# Mutating a minibinder against a Micrococcus PKD domain-containing protein

Target sequence: MLEPEIRSDNGGRGIRNAETNFYADAETRTLVTTLNGVEVELRATPVSFHWDYGDGSPTRATSVAGQSQPEFNVPTPTSHVYEDTGQYTVRLTTVYIGEYREAGGEWVLIPGTISLDSAPVTANIWRTITRNVADDCSVDSSAWGCTGPIESAPAG

Starting minibinder, 82 residues: REFRSSGGFRYRAELEGDIVRVFLVVRDDDGEEQRYLIELYPDDDDDAPDDLEELDRLDDYPDFGSVLMEMLRQMDILEENR

The site centers on the target strand running through Trp126 to Asn132, which pairs with the binder's strand 3. Alongside it, binder helix 2 covers target Arg13, Ile15 and Phe72. Nothing here is measured: all structures and outcomes are computed predictions. Each variant is built on the best design so far, called the reference, and compared with it.

## F3W/R35H

Binder loop residue Phe3 has no stable target contact. Arg35, in strand 3, makes backbone hydrogen bonds to target Asn132 and Val133 and rests on Gly145. Predicted affinity after F3W/R35H stands above that of the start, so this variant becomes the reference. His35 keeps those bonds and packs against target Val133 and Asp135, while Trp3 grazes Asp136. Either may contribute.

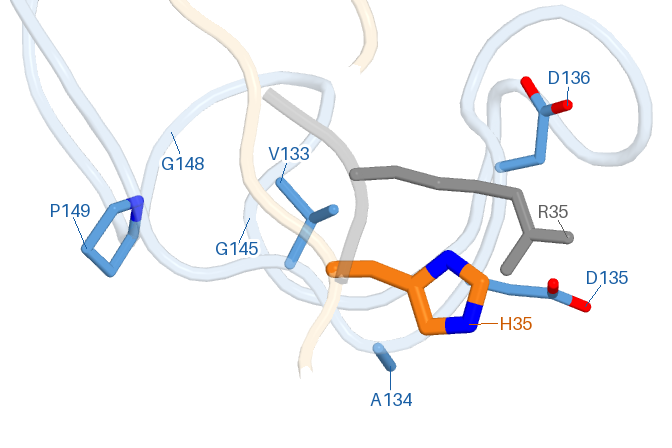
R35H near target Val133, Asp135 and Gly145, with the old side chain gray, the new one orange and target residues blue. Only one of the repeated predictions is pictured each time, with dashes for its possible hydrogen bonds; the description keeps to bonds found in a majority of the models.

## G65S/M75I

In binder helix 2, Gly65 brushes target Phe72, and Met75 lies against Arg13 and Trp126. G65S/M75I seems to enhance predicted affinity, and both mutations are kept. Ser65 packs against target Glu71 and Phe72 and hydrogen-bonds to the latter's backbone, a plausible gain from adding a hydroxyl. Ile75 preserves the hydrophobic contacts.

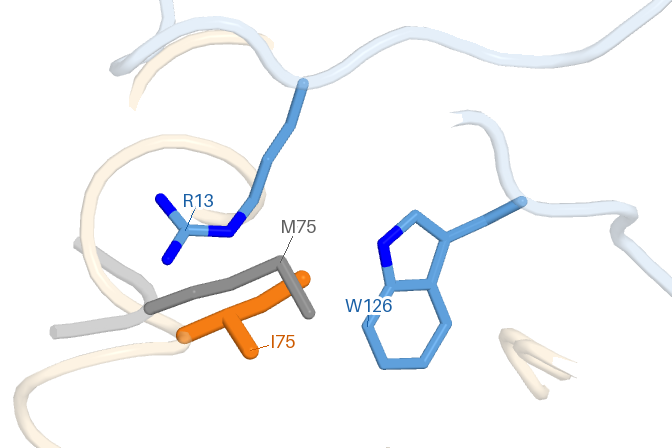
M75I beside target Arg13 and Trp126.

## R1Y/V20I

Binder Arg1 hydrogen-bonds to target Ser138, and Val20, in strand 2, touches Trp126. What is modeled here is R1Y/V20I, and it appears to impair binding, so the reference stays. Ile20 finds no new partner, Tyr1 loses the bond, and binder Arg12 loses a salt bridge to target Asp136. These polar losses may be the cost.

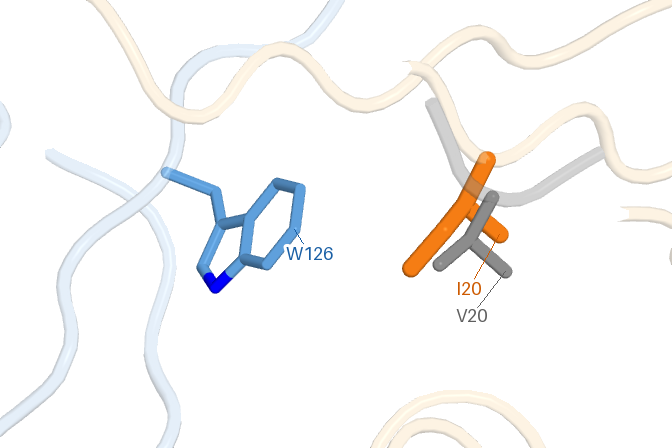
V20I beside target Trp126.

## D30N/D46G

Both positions lie in binder loops: Asp30 has no lasting target contact, and Asp46 sits near the like charge of target Asp84. Think of D30N/D46G as a predicted downgrade to binding; it is dropped. Neither new residue engages the target, and binder Trp3 and Arg12 lose hold of target Asp136. The local contacts do not explain this.

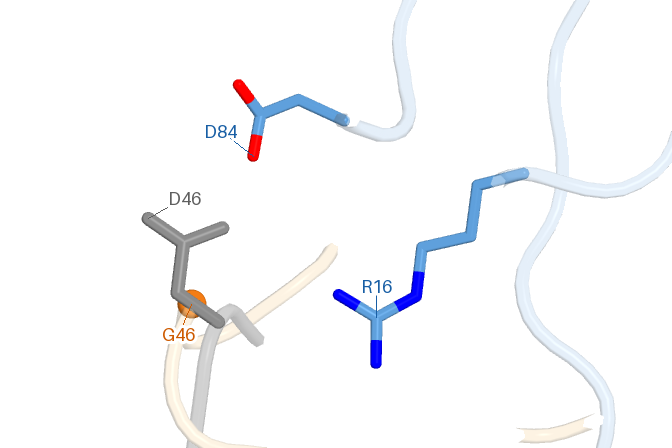
D46G near target Arg16 and Asp84.

## D51L/I75D

Binder loop residue Asp51 lies against target Thr128 and Ile129, and Ile75 against Arg13 and Trp126. Expected affinity after D51L/I75D falls far below that of the reference, which stays. The model cannot place this binder reliably. Burying a carboxylate against the tryptophan is probably costly, though Leu51 may share the blame.

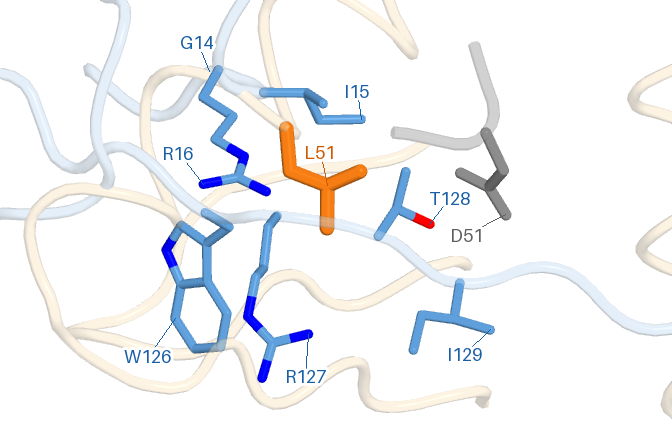
D51L, overlaid on the earlier pose, near target Thr128 and Ile129.

## E39F/I75E

Binder Glu39, in strand 3, pairs with the backbone of target Ile129 and forms a salt bridge with Arg131. Ile75 covers target Arg13 and Trp126. E39F/I75E seems to diminish predicted affinity sharply and is discarded. No dependable binding mode emerges. The variant removes a charge pair and puts an acid in a hydrophobic contact, and either could be responsible.

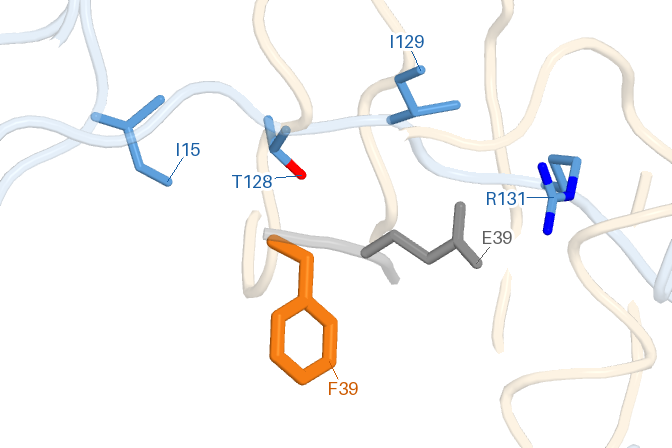
E39F, overlaid on the earlier pose, near target Ile129 and Arg131.

## E39H/L40I

Binder Glu39 bridges to target Arg131, and its strand neighbor Leu40 rests on Trp126 and Thr128. In the model, E39H/L40I appears to impair binding severely, and the reference is retained. Ile40 keeps the same partners. His39 holds the backbone pairing but trades the salt bridge for packing against target Pro149 and Ile150, which suggests that the negative charge matters.

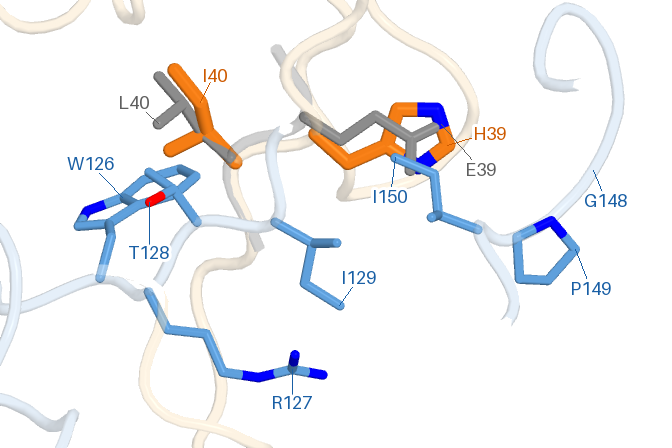
E39H/L40I with target Trp126, Thr128, Ile129, Pro149 and Ile150.

## E54L/L55F/E79Q

In binder helix 1, Glu54 touches target Thr130, and Leu55 touches Phe72 and Thr128. Glu79, in helix 2, has no regular partner. Think of E54L/L55F/E79Q as a predicted upgrade to binding; it becomes the reference. The binder shifts, putting Leu54 on target Thr128, Phe55 on Ala18 and Gln79 just within reach of Trp126. The loop after strand 3 gains contacts with target Arg16 and Asp84. A more hydrophobic helix face may seat better, but no single mutation can be credited.

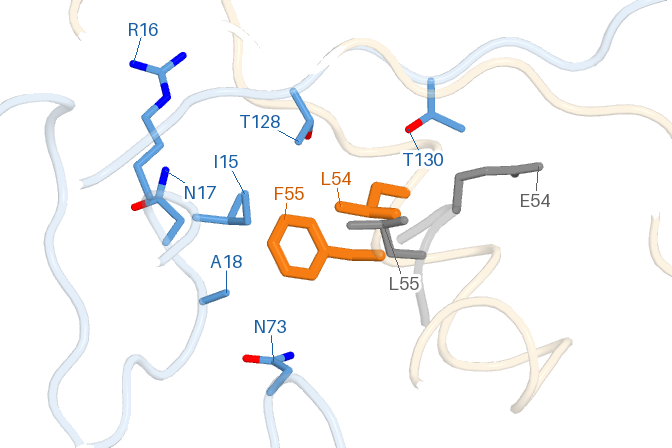
E54L and L55F near target Ala18, Thr128 and Thr130.

## Q34A/D46E

Binder Gln34, in strand 3, skims target Asn132. Asp46 now hydrogen-bonds to target Thr85 and, through its backbone, to Arg16, while lying against Asp84. Computed affinity after Q34A/D46E stands below that of the reference, so neither mutation is kept. Ala34 still skims Asn132, but Glu46 loses its contacts and the binder moves. The longer acid probably fits this loop less well.

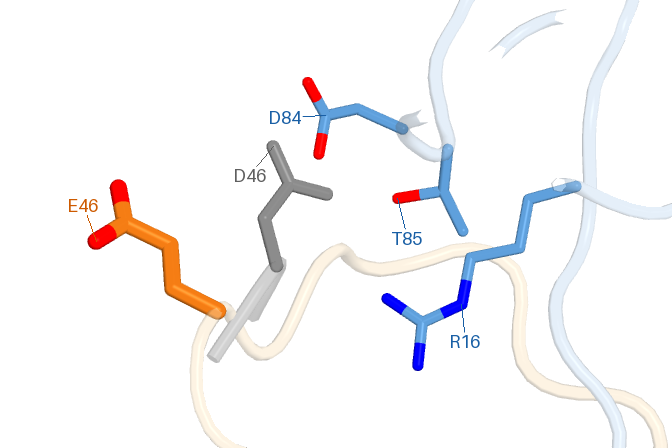
D46E near target Arg16, Asp84 and Thr85.

## L68M/D76R

On binder helix 2, Leu68 sits against target Phe72, and Asp76 forms a salt bridge with Arg13. L68M/D76R seems to diminish modeled affinity greatly and is set aside. Met68 retains its contact, but Arg76 brings a positive charge up to target Arg13, and the pose changes. Turning attraction into repulsion is the likely main cost.

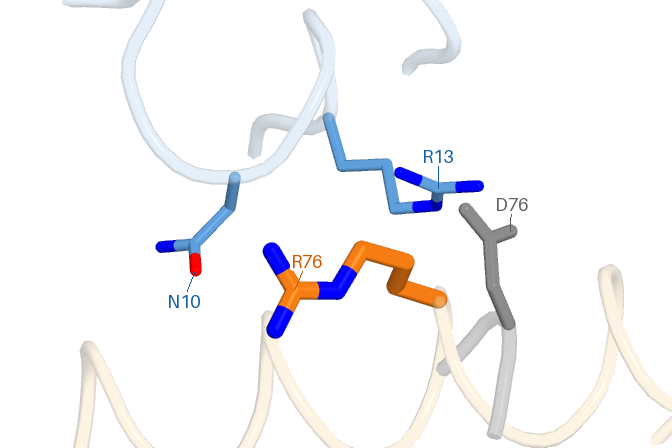
D76R beside target Asn10 and Arg13.

## A48E/L68M

Binder loop residue Ala48 touches target Arg127 and makes a backbone hydrogen bond to Arg16; Leu68 contacts Phe72. What is modeled here is A48E/L68M, and it appears to impair binding, so the reference stays. Glu48 keeps the bond and gains a salt bridge to target Arg127 and contact with Ile129. Met68 stays on Phe72. These contacts leave the decline unexplained.

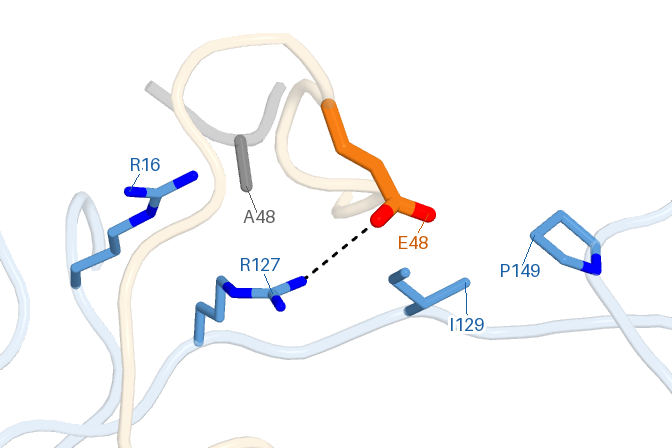
A48E among target Arg16, Arg127 and Ile129.

## D44G/L68F

Binder loop residue Asp44 has a salt bridge to target Arg127 and a backbone hydrogen bond to Thr85. Leu68 rests on target Phe72. Think of D44G/L68F as a computed downgrade to binding; it is not carried forward. In a shifted pose, Gly44 makes only a backbone bond to target Arg127, while Phe68 also reaches Ile15. The lost charge pair and a looser loop may outweigh the added packing.

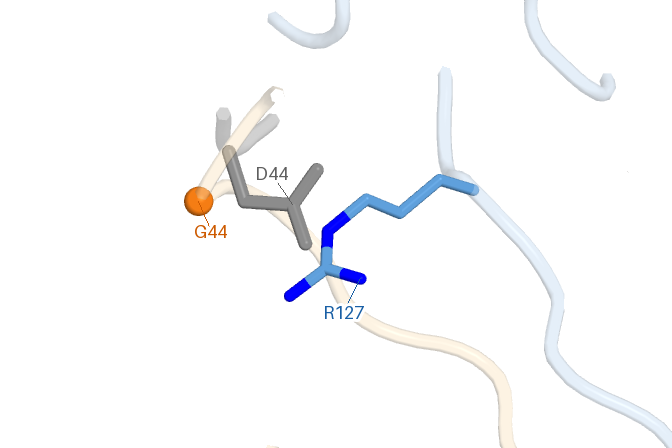
D44G near target Arg127, with the old binder overlaid on the new pose.

## R21L/Y41T

Binder Arg21, in strand 2, sits near the like-charged target Arg131. Tyr41, in strand 3, pairs with the backbone of target Arg127 and lies across Arg127 and Ile129. Predicted affinity after R21L/Y41T stands far below that of the reference, which is kept. Leu21 leaves the interface, and Thr41 keeps the pairing but no longer reaches Ile129. Losing the ring's broad cover probably costs more than relieving the repulsion returns.

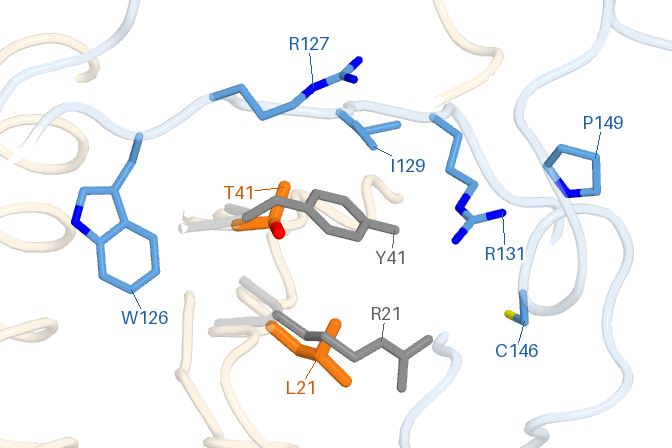
R21L and Y41T near target Arg127, Ile129 and Arg131.

## H35A/D59E

Binder His35 makes backbone hydrogen bonds to target Asn132 and Val133, while Asp59, in helix 1, has no consistent contact. H35A/D59E seems to leave predicted affinity about intact, and the reference is unchanged. Ala35 loses the Asn132 bond but still pairs with Val133, and Glu59 stays free. In this pose, position 35 appears to work mainly through its backbone.

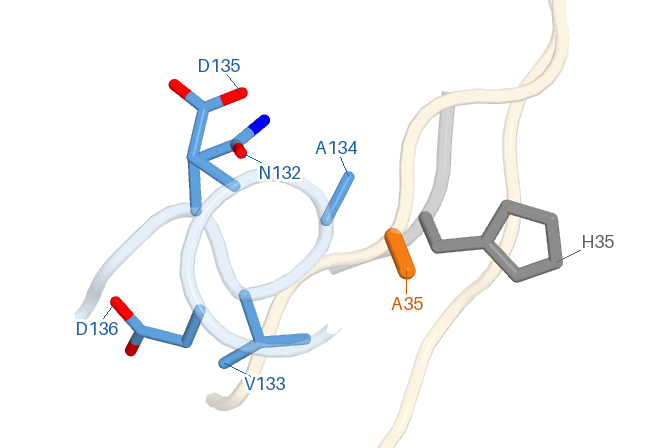
H35A near target Asn132 and Val133.

## L15F/L68M/Q74L

Binder Leu15, in strand 1, and Gln74, in helix 2, have no firm target contacts; Leu68 touches target Phe72. In the model, L15F/L68M/Q74L appears to impair binding heavily, and it is dropped. Phe15 and Leu74 gain no partners, Met68 adds target Ile15, and the binder slides, taking its Ile38 and Leu54 off target Thr128. Altered packing within the binder is possible, but the cause is unclear.

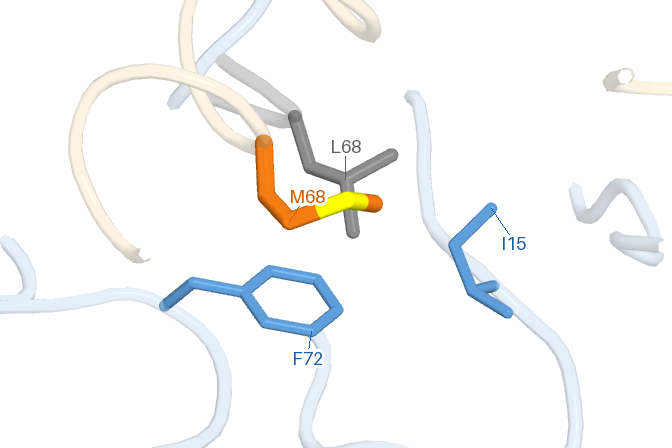
L68M beside target Ile15 and Phe72.

## F23Y/H35A/D46S

Binder Phe23, in strand 2, now has no stable target contact. His35 bonds to target Asn132 and Val133, and Asp46 to Arg16 and Thr85. Think of F23Y/H35A/D46S as a predicted downgrade to binding; the reference stays. Tyr23 reaches target Trp144 and Ala35 keeps the Val133 pairing, but Ser46 disengages. Since H35A was tolerated alongside D59E, the loop mutation is the likelier cause.

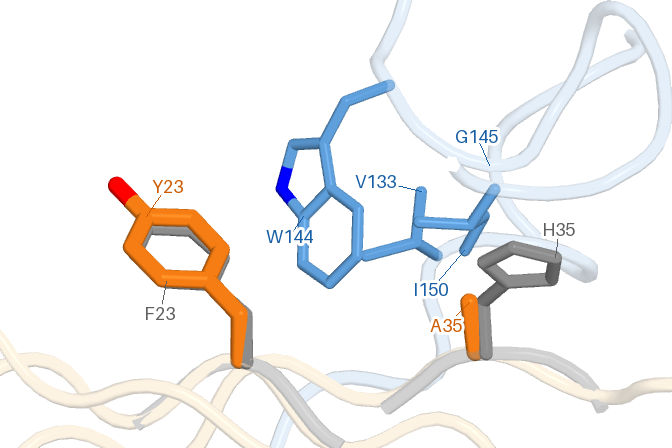
H35A and F23Y near target Val133 and Trp144, with the old binder overlaid on the new pose.

## F55I/L58F

In binder helix 1, Phe55 rests on target Ala18 and Leu58 on Phe72. Expected affinity after F55I/L58F stands far below that of the reference, and both mutations are discarded. Ile55 moves to target Phe72 and Asn73, and Phe58 to Thr130. The preceding binder loop loses hydrogen bonds to target Arg16 and Thr128. Relocating the ring may unseat the helix and loop together.

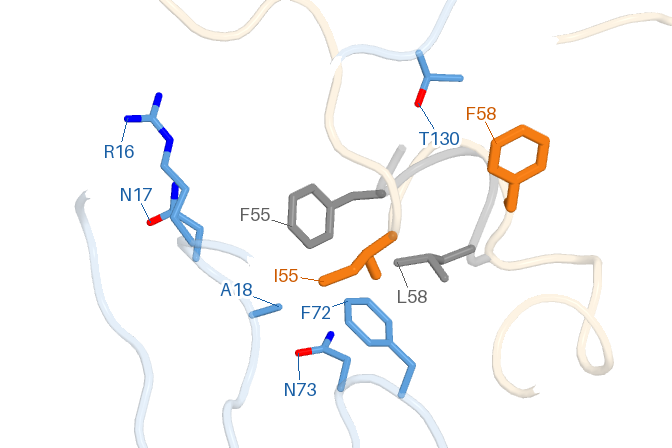
F55I and L58F near target Ala18, Phe72, Asn73 and Thr130.

## E39L/D51Q/I75Q

Binder Glu39 bridges to target Arg131, Asp51 hydrogen-bonds to Thr128 and Thr130, and Ile75 covers Arg13 and Trp126. E39L/D51Q/I75Q seems to diminish predicted affinity drastically and is not kept. The model settles on no trustworthy placement. A charge pair, a compact hydrogen-bond acceptor and a hydrophobic contact all change at once, so their costs cannot be separated.

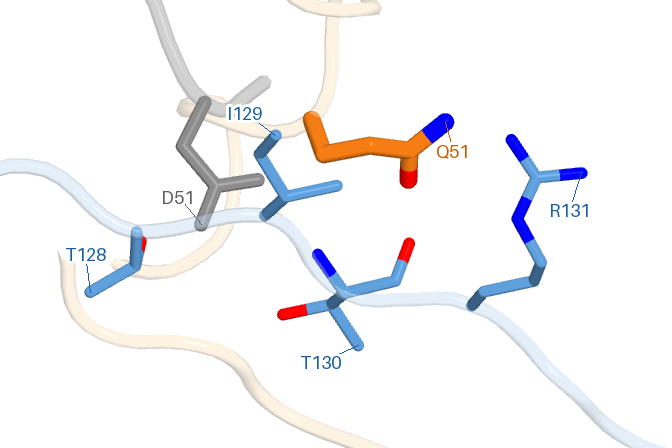
D51Q near target Thr128, Ile129, Thr130 and Arg131.

## The resulting design

The best design carries F3W/R35H/E54L/L55F/G65S/M75I/E79Q. It is predicted to bind far better than the start, and its interface is modeled with confidence.

Final sequence: REWRSSGGFRYRAELEGDIVRVFLVVRDDDGEEQHYLIELYPDDDDDAPDDLELFDRLDDYPDFSSVLMEMLRQIDILQENR

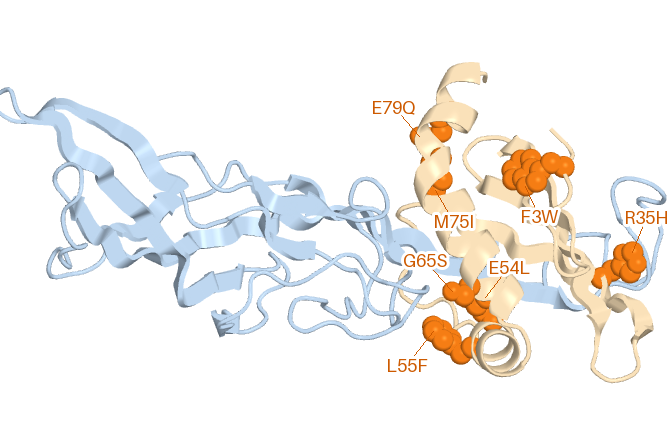
The final complex, with the target pale blue, the binder pale orange and side chains that differ from the start as orange spheres.

## What this target wants

The predictions favor a binder strand whose positions 35, 37, 39 and 41 pair with the backbone of target Val133, Arg131, Ile129 and Arg127. Position 35 tolerates a small side chain, whereas 41 appears to need a broad one such as tyrosine.

They also favor acids facing the target's arginines: binder Glu39 at Arg131, Asp44 at Arg127 and Asp76 at Arg13. Short aspartates suit loop positions 46 and 51, where they hydrogen-bond to target threonines. An extra salt bridge from position 48 brought no net predicted gain.

On the helices, the preferred pattern is hydrophobic: binder Leu54 on target Thr128, Phe55 on Ala18, Leu58 and Leu68 on Phe72, and Ile75 on Trp126 and Arg13. Binder Ser65 adds a hydrogen bond at the edge of this patch.

The predictions disfavor charged or polar residues at binder position 75, a positive charge at 76, loss of the acid at 39, replacement of Asp46 or Leu68, and moving the ring from 55 to 58. Every variant combines mutations, so these preferences are inferences, best supported where several variants agree.